The target was the antitoxin VbhA domain-containing protein from Microvirga.

Target sequence: MTYSRDTTAISEITGQAVNTWSEEWQHECEARAVLKMSKEERDRFFNGKKDADGKTIDRGVISIRGLKSAEQIRTTVERMQVARG

Starting antibody Fv, with heavy and light chains each numbered sequentially: VH: EVQLVQSGAEVKKPGASVKVSCKASGYTFTDYNMHWVRQAPGQGLEWIGGIDLEDGETFYRRKFQGRVTMTADTSTSTVYMELSSLRSEDTAVYYCARGEEKDGPFDYWGQGTLVTVSS VL: DVQVTQSPSSLSASVGDRVTITCRSSESPSLFFARRGSSWYLHKPGKAPQLLIYELSKRASGVPDRFSGSGSGTDFTLTISSLQPEDFATYYCQQAYLSNYTFGQGTKVEIK

Structure prediction before any mutation:
């Protein structure tokens, strides 16, 4: 078995079929998750959170993947909002 | 060749602390993260946390936040994990494991350190 | 935190059998099904765990080609194409996302 199945989904942004293991689909899934977050949850997702002693509770996208990756996610969120109307 | 050599077995009483060491060799120590994973008797593998050795940032599974501290000594290429307020459920084999940054897999593992917590 | 579930929890098979182990997230699979963070480990009694598969489908150095990994929608799988006596072990999947690592509960493979 070269892979377990042929799985595709329809992109909310383009309306075209996309492979569910592609980078494109991963970016859409991240954007969809961000859109469901509260303002505080989005801040934690991007910037992380530290406790009162300065110890890391959560690492964020900026810390792990850098500012460029964080901006790519923000851009994908905006594109998805536009596509949804 | 990459090697991770851990300190010896420990026997502790409930409420005490334990500090396990992991000495790395065969690679550039600060190019990788170091992680700690444990396995209690009859249980699966459990990730505890890790340390980014480039900047010293630690990141812990929520369950262990407040009880675990990970540190490093770059001059000896050694990582330490200290677990405090021990209870019998902390009886396990503790492994260090090397991982590449950005969610890398654990490609090299120490031999494990048995920590026994008994009253 | 996300939970990762393996299926089956155990299995018994003969030498030469094809074995498939499946891993899936208890949360929305879209956040945790990144190719980069999907891996499989082998753990034998008395030994340290051993990396088998990383980045979904890449074999680690020295891992025989009978081991393969793949993804399918919400799940990713480890396949052993022809089970050998030395493949008796417990197998763990792992998902990693933003420095948060989660192992599956393990699958014990017993050779008849």
């Amino acid at each position: 078995m070269t892979y377990s199945r042929d799985t595709t989904a329809i992109s909310e942004i383009t309306g075209q079929a996309v492979n569910t293991w592609s980078e494109e689909w991963q970016h859409e899934c991240e954007a969809r998750a961000v859109l469901k977050m509260s303002k505080e949850e989005r801040d934690r997702f991007f910037n992380g959170k530290k406790d009162a002693d300065g110890k890391t509770i959560d690492r964020g996208v900026i810390s792990i993947r850098g500012l460029k990756s964080a901006e790519q996610i923000r851009t994908t969120v905006e594109r998805m909002q536009v596509a949804r109307g | 060749e990459v090697q991770l050599v851990q300190s010896g077995a420990e026997v502790k009483k409930p409420g005490a602390s334990v500090k396990v060491s992991c000495k790395a060799s065969g690679y550039t120590f600060t190019d990788y993260n170091m992680h700690w994973v444990r396995q209690a008797p009859g249980q699966g593998l459990e990730w505890i946390g890790g340390i980014d050795l480039e900047d010293g940032e630690t990141f812990y599974r929520r369950k262990f936040q407040g009880r675990v501290t990970m540190t490093a000594d770059t001059s000896t290429s050694t990582v330490y994990m200290e677990l405090s307020s021990l209870r019998s459920e902390d009886t396990a084999v503790y492994y260090c494991a090397r991982g590449e940054e950005k969610d890398g897999p654990f490609d090299y593992w120490g031999q494990g350190t048995l920590v026994t917590v008994s009253s | 935190d996300v939970q990762v579930t393996q299926s089956p929890s155990s299995l018994s098979a003969s030498v030469g059998d094809r074995v498939t182990i499946t891993c899936r997230s208890s949360e929305s699979p879209s956040l945790f099904f990144a190719r980069r963070g999907s891996s499989w480990y082998l753990h034998k009694p008395g030994k340290a765990p051993q990396l088998l598969i990383y980045e979904l489908s890449k074999r680690a150095s020295g891992v025989p080609d009978r081991f393969s990994g793949s993804g399918s929608g919400t799940d990713f799988t480890l396949t052993i194409s022809s089970l050998q006596p030395e493949d008796f072990a417990t197998y763990y999947c792992q998902q990693a996302y933003l420095s948060n690592y989660t192992f599956g509960q393990g699958t014990k493979v017993e050779i008849k």

All structures and binding outcomes here were computed, not measured, and remain predictions however plausible they look.

## Candidate 1

Light F33S and light A34Y, both in CDR-L1, made the antibody more likely to bind than the starting design, by the model. The phenylalanine had rested against target W21; serine kept that contact and added a hydrogen bond to the backbone of target T20. The alanine had only grazed target W21 and Q26, whereas the larger tyrosine packed against Q26. Either gain could have helped, and the pair was carried forward as the reference.

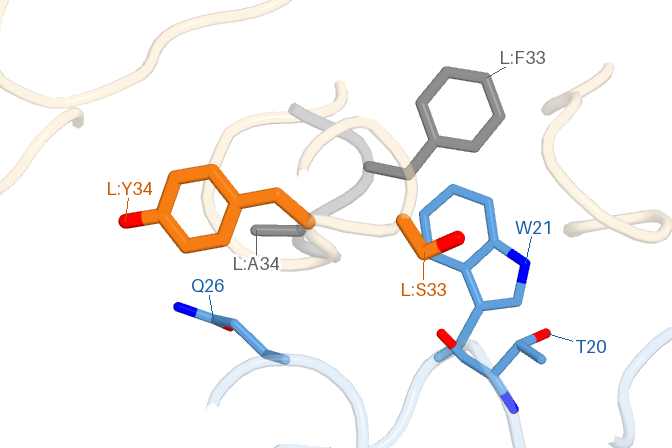
Light F33S and A34Y beside target T20, W21 and Q26, with old side chains in gray, new ones in orange and target residues in blue. These views use one predicted model apiece and draw its polar contacts as dashes; the text counts only contacts that most of the models share.

## Candidate 2

With light Y97K in CDR-L3, the model found binding far less likely. The tyrosine had hydrogen-bonded to target E30, and the lysine variant could not be placed reliably on the target. Although lysine can pair with glutamate, its flexible chain was apparently no substitute for a hydroxyl held on a rigid ring. The reference stood.

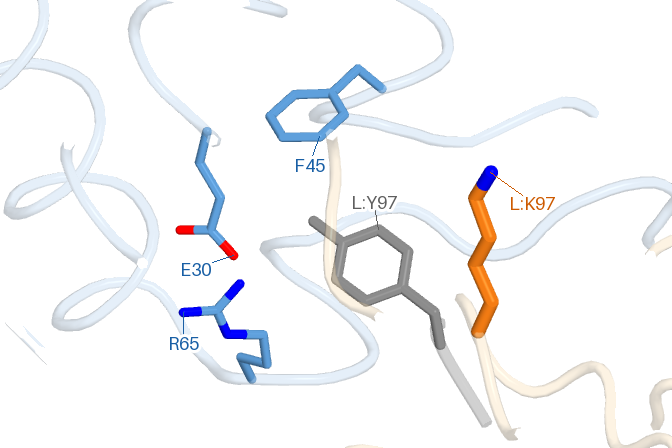
Light Y97K with target E30, F45 and R65.

## Candidate 3

Heavy D103G in CDR-H3 and light L56A in CDR-L2 gave a candidate predicted to be far less likely to bind. In the reference, the aspartate brushed target I64 and the leucine lay against target W21. No dependable complex emerged once both were shortened. Glycine may have loosened CDR-H3, but the two effects could not be separated, and neither replacement was kept.

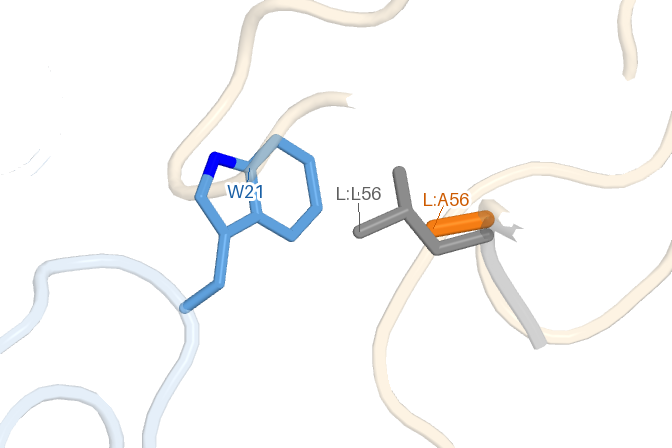
Light L56A near target W21, with the variant laid onto the reference pose.

## Candidate 4

The CDR-H2 replacement heavy T58E raised the modelled likelihood of binding and entered the reference. Threonine and glutamate each made only marginal contact with target T56, so the contacts did not explain the gain. A longer-range attraction to this basic stretch of the target, which includes K50, K55 and R59, was one possibility.

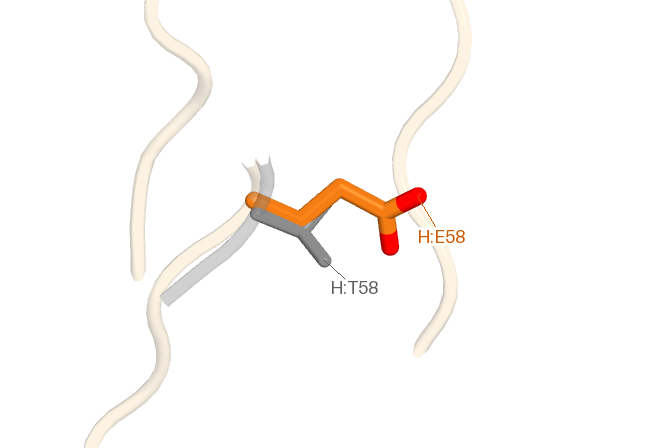
Heavy T58E, with no target residue close enough to be drawn.

## Candidate 5

Light Y97L left the antibody far less likely to bind in the model's judgment, and was dropped. Leucine could not supply the tyrosine's hydrogen bond to target E30, and the binding arrangement became uncertain. Taken with the lysine result, this suggested that neither hydrophobic bulk nor positive charge was enough here, though it did not distinguish the value of the ring from that of its hydroxyl.

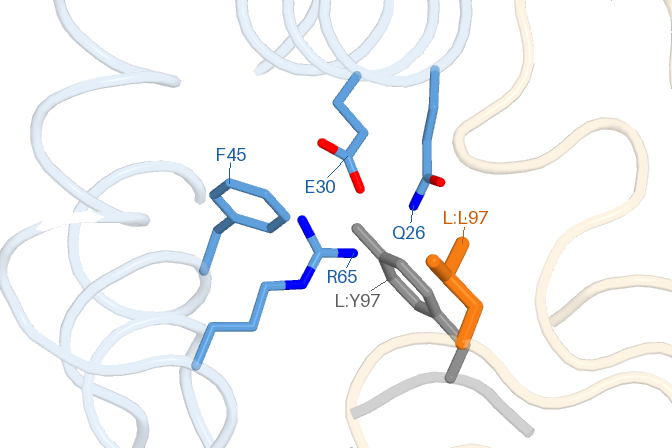
Light Y97L among target Q26, E30, F45 and R65.

## Candidate 6

When heavy D103G was paired with light Y34R, predicted binding became far less likely. The aspartate had lightly touched target I64 and the tyrosine had packed against target Q26; their replacements yielded no trustworthy pose. Heavy D103G had now appeared in two poor candidates, which cast suspicion on it without isolating it. The reference was unchanged.

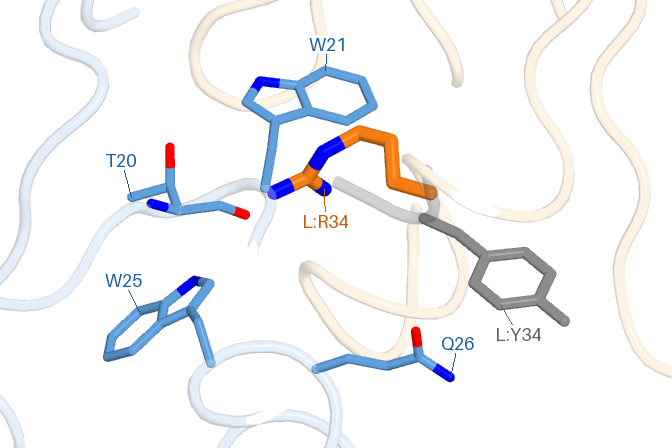
Light Y34R overlaid on the reference pose, with target T20, W21, W25 and Q26.

## Candidate 7

The model rated heavy N33Y in CDR-H1, together with light S33T, far less likely to bind, and both were set aside. The asparagine had sat at the edge of target R59, while the serine bonded to the target T20 backbone and contacted W21. The new contacts could not be established. Crowding by either the tyrosine ring or threonine's extra methyl group was a plausible cause.

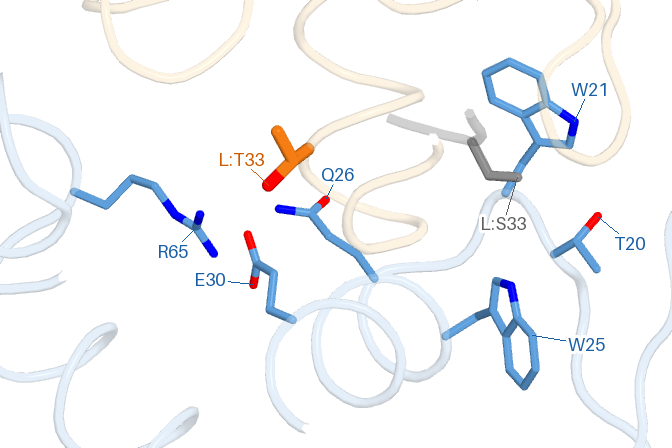
Light S33T superimposed on the reference pose, with target T20, W21, W25, Q26, E30 and R65.

## Candidate 8

Heavy E58R and the CDR-L1 replacement light S38G sharply lowered the computed likelihood of binding. The old side chains had only skimmed target T56 and W21, respectively, and such faint contacts did not explain why the variant lacked a reliable pose. Charge reversal near a basic target segment, or added loop flexibility from glycine, might have been responsible. Neither was adopted.

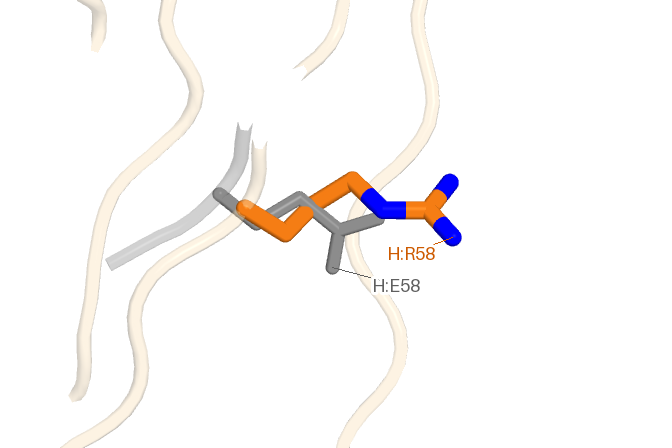
Heavy E58R, with no target residue near enough to show.

## Candidate 9

Light R35P in CDR-L1 was far less likely to bind than the reference, according to the model. The arginine had hydrogen-bonded to the backbone of target W21, and with proline no convincing complex formed. Proline has no hydrogen-bond donor and restricts its own backbone, so it may have both removed the bond and distorted the loop. Arginine stayed.

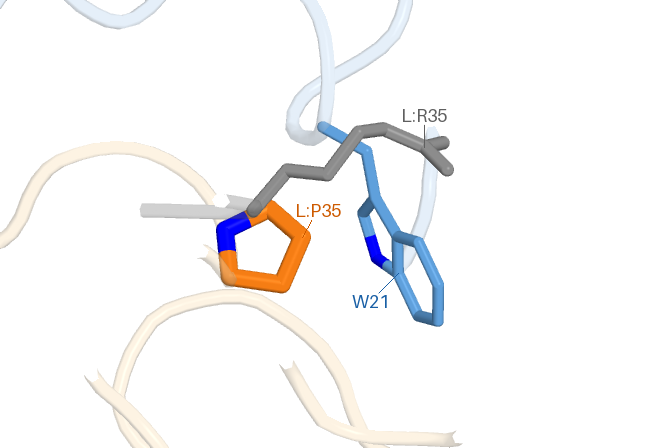
Light R35P next to target W21.

## Candidate 10

Combining light Y34N with light L56G made binding more likely by the model, and this candidate became the reference. Both smaller residues drew back, leaving light N34 scarcely in contact with target Q26 and light G56 scarcely in contact with target W21.

Around them, light R35 gained packing against target W21, and light framework S72 against target T7. Light S33 lost its packing against W21, and light G73 its backbone hydrogen bond to that residue. Removing bulk seemingly let the light chain settle differently, although neither replacement could be credited alone.

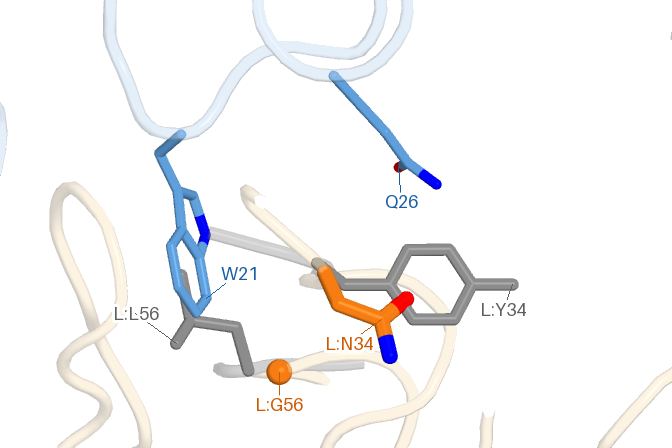
Light Y34N and L56G with target W21 and Q26.

## Candidate 11

Heavy E57G in CDR-H2 plus light S33D produced a steep fall in the predicted likelihood of binding, so the reference held. The glutamate had formed salt bridges with target K50 and R59, and both hydrogen-bonded to and packed against T56. The serine had bonded to the target T20 backbone. No reliable placement was found for the variant. Stripping away the glutamate was an obvious suspect, but aspartate, which normally cannot donate a side-chain hydrogen bond as serine does, could also have contributed.

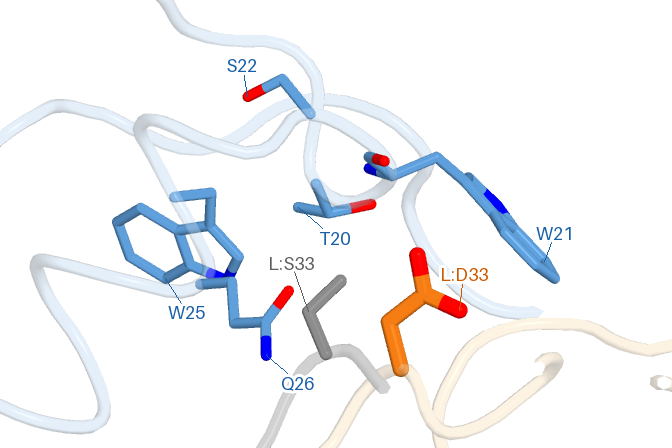
Light S33D alongside target T20, W21, S22, W25 and Q26.

## Candidate 12

By the model, heavy K102L in CDR-H3 made the antibody far less likely to bind. Leucine packed against target I64, which lysine had hardly reached. Heavy F59 also gained packing against target T56, heavy R62 a salt bridge with target D58, and heavy T69 a hydrogen bond to target K55. These additions did not account for the result, and showed that more contacts need not mean a better prediction. Lysine was retained.

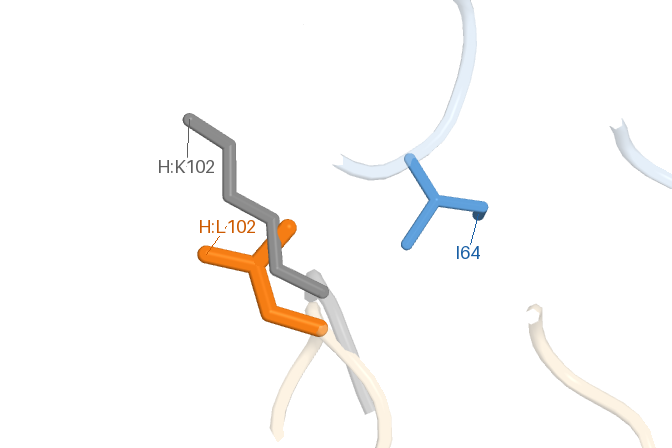
Heavy K102L beside target I64.

## Candidate 13

Light S57T in CDR-L2 and light L98N in CDR-L3 were together computed to be far less likely to bind, and were not carried forward. The serine had no persistent target contact, but the leucine had nestled against target F45, V61 and I64. The variant's position on the target was unresolved. Placing a polar amide on that hydrophobic patch was the likelier cause, though it was not tested separately.

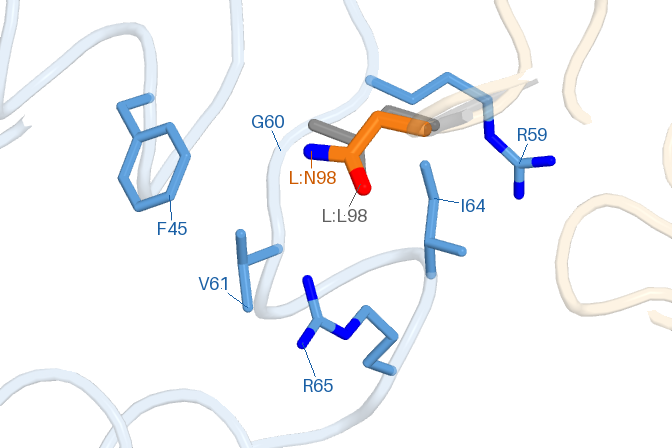
Light L98N among target F45, R59, G60, V61, I64 and R65.

## Candidate 14

After heavy D52L in CDR-H2, modelled binding was far less likely. The aspartate's salt bridge with target R59 gave way to simple packing by leucine, and heavy E57 lost its own bridge to the same arginine. Nonpolar contact apparently could not make up for the lost charge pairing. The reference kept its aspartate.

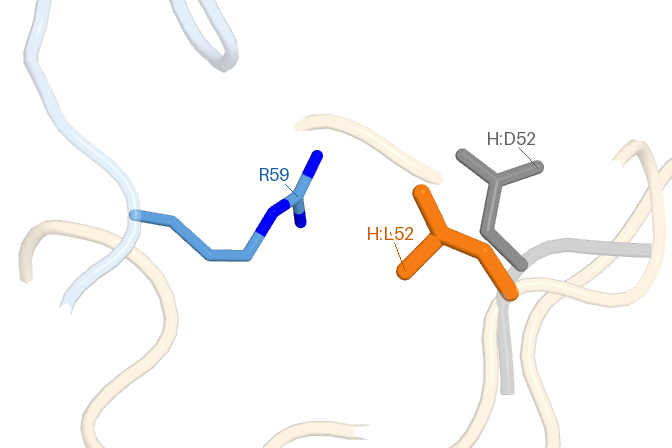
Heavy D52L with target R59.

## Candidate 15

The CDR-L1 replacement light F32E was less likely to bind in the prediction and was discarded. Both side chains only grazed target C29, but the light framework lost contacts: S72 packing with target T7, the G73 backbone hydrogen bond to target T20, and F76 packing with target W21. The phenylalanine may therefore have helped position the surrounding light-chain surface.

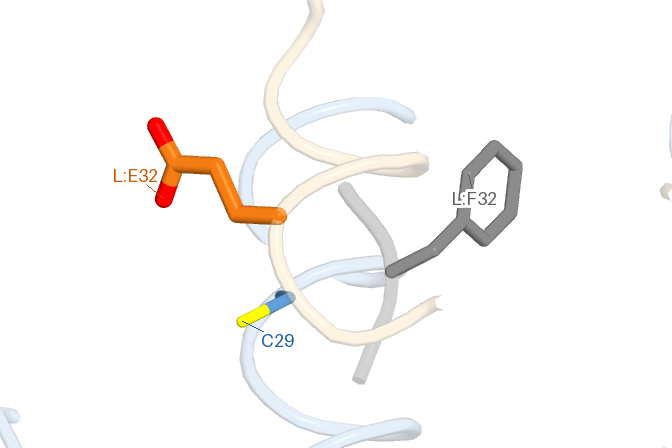
Light F32E near target C29.

## Candidate 16

With heavy N33E in CDR-H1, the model judged the antibody more likely to bind, and the reference was updated. Where asparagine had barely reached target R59, glutamate formed a salt bridge, joining heavy D52 and E57. Heavy K102 gained a hydrogen bond to the target S63 backbone, and heavy D103 packed against target I64. Heavy K102 also came near the like charge of R59, a cost that the new interactions presumably outweighed.

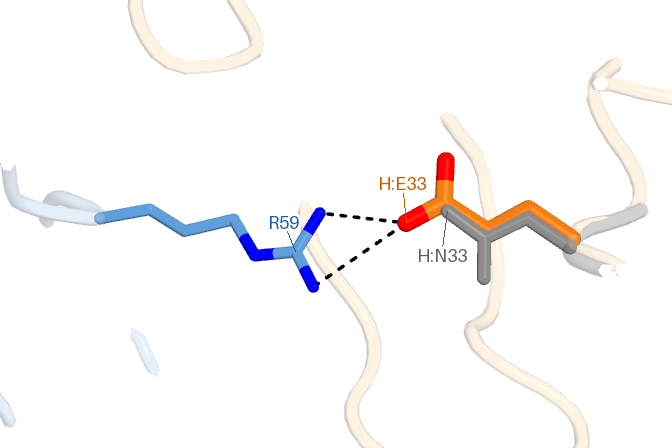
Heavy N33E beside target R59.

## Candidate 17

Light S99R in CDR-L3 made binding far less likely by the model's estimate. Serine had both hydrogen-bonded to and packed against target R59, while the arginine variant had no well-defined pose. A long, positive side chain probably crowded and repelled the target's arginine. Serine remained in the reference.

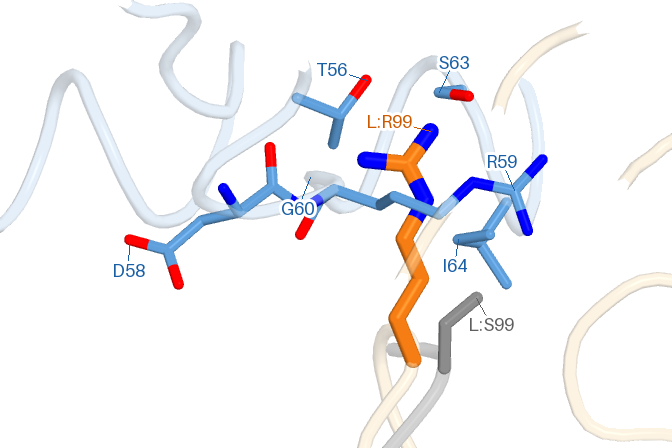
Light S99R laid onto the reference pose, with target T56, D58, R59, G60, S63 and I64.

## Candidate 18

Light R36I in CDR-L1 and light G56W were predicted to leave the antibody far less likely to bind, and neither was kept. Isoleucine gave up the arginine's glancing contacts with target I64 and R65, while tryptophan packed against target W21, which glycine had only brushed.

Light G71 gained a backbone hydrogen bond to W21, and light S72 traded target T7 for packing against R5 and a bond to the D6 backbone. Light S33 lost its bond to the target S22 backbone and its packing against Q26. The bulky tryptophan may have shifted the light chain unfavorably, but losing the arginine could also have mattered.

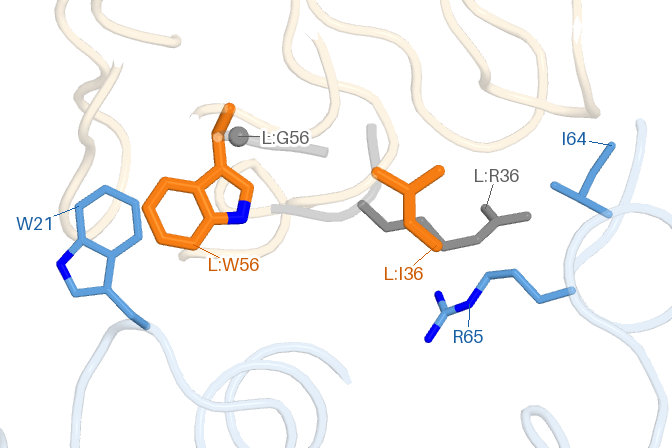
Light G56W and R36I with target W21, I64 and R65.

## What the predictions favored

Candidate 16 was the best overall, with a confidently modelled interface, and was predicted to be far more likely to bind than the start. It differed from the start by heavy N33E and T58E and light F33S, A34N and L56G.

Its sequence: VH: EVQLVQSGAEVKKPGASVKVSCKASGYTFTDYEMHWVRQAPGQGLEWIGGIDLEDGEEFYRRKFQGRVTMTADTSTSTVYMELSSLRSEDTAVYYCARGEEKDGPFDYWGQGTLVTVSS VL: DVQVTQSPSSLSASVGDRVTITCRSSESPSLFSNRRGSSWYLHKPGKAPQLLIYEGSKRASGVPDRFSGSGSGTDFTLTISSLQPEDFATYYCQQAYLSNYTFGQGTKVEIK

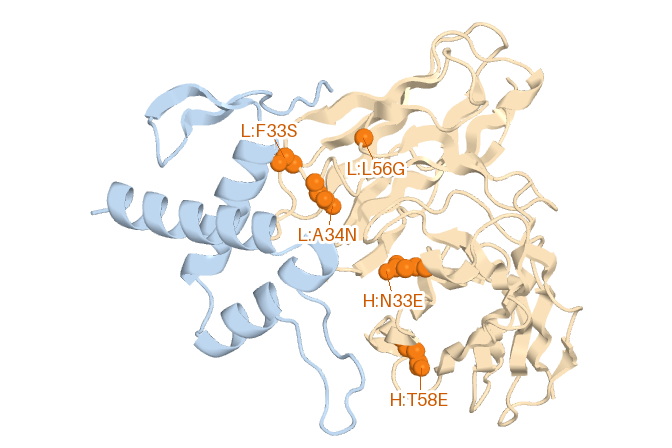
The whole final complex, with the target in pale blue, the binder in pale orange and side chains that differ from the start as orange spheres.

The predictions favored surrounding target R59 with acidic side chains at heavy 33, 52 and 57, supported by packing from heavy F59 and a small hydrogen-bonding serine at light 99. Heavy E57 also engaged target K50 and T56. Glutamate was preferred at heavy 58 and lysine at heavy 102, for reasons the contacts left unclear. In CDR-L3, the favored residues were a hydrophobic leucine at light 98 against target F45, V61 and I64, and a tyrosine at light 97 bonding to target E30.

Along target T20 to C29, the model preferred an aromatic at light 32, arginine at light 35, and a combination of small polar residues at light 33 and 34 with glycine at light 56. Light framework S72 and G73 added contacts with target T7 and T20.

The clearest things to avoid, by these predictions, were leucine at heavy 52 or 102, loss of the light 97 tyrosine, arginine at light 99, proline at light 35 and, less severely, glutamate at light 32. Glycine at heavy 57 or 103, asparagine at light 98 and tryptophan at light 56 also looked unfavorable, though each was seen only alongside another replacement.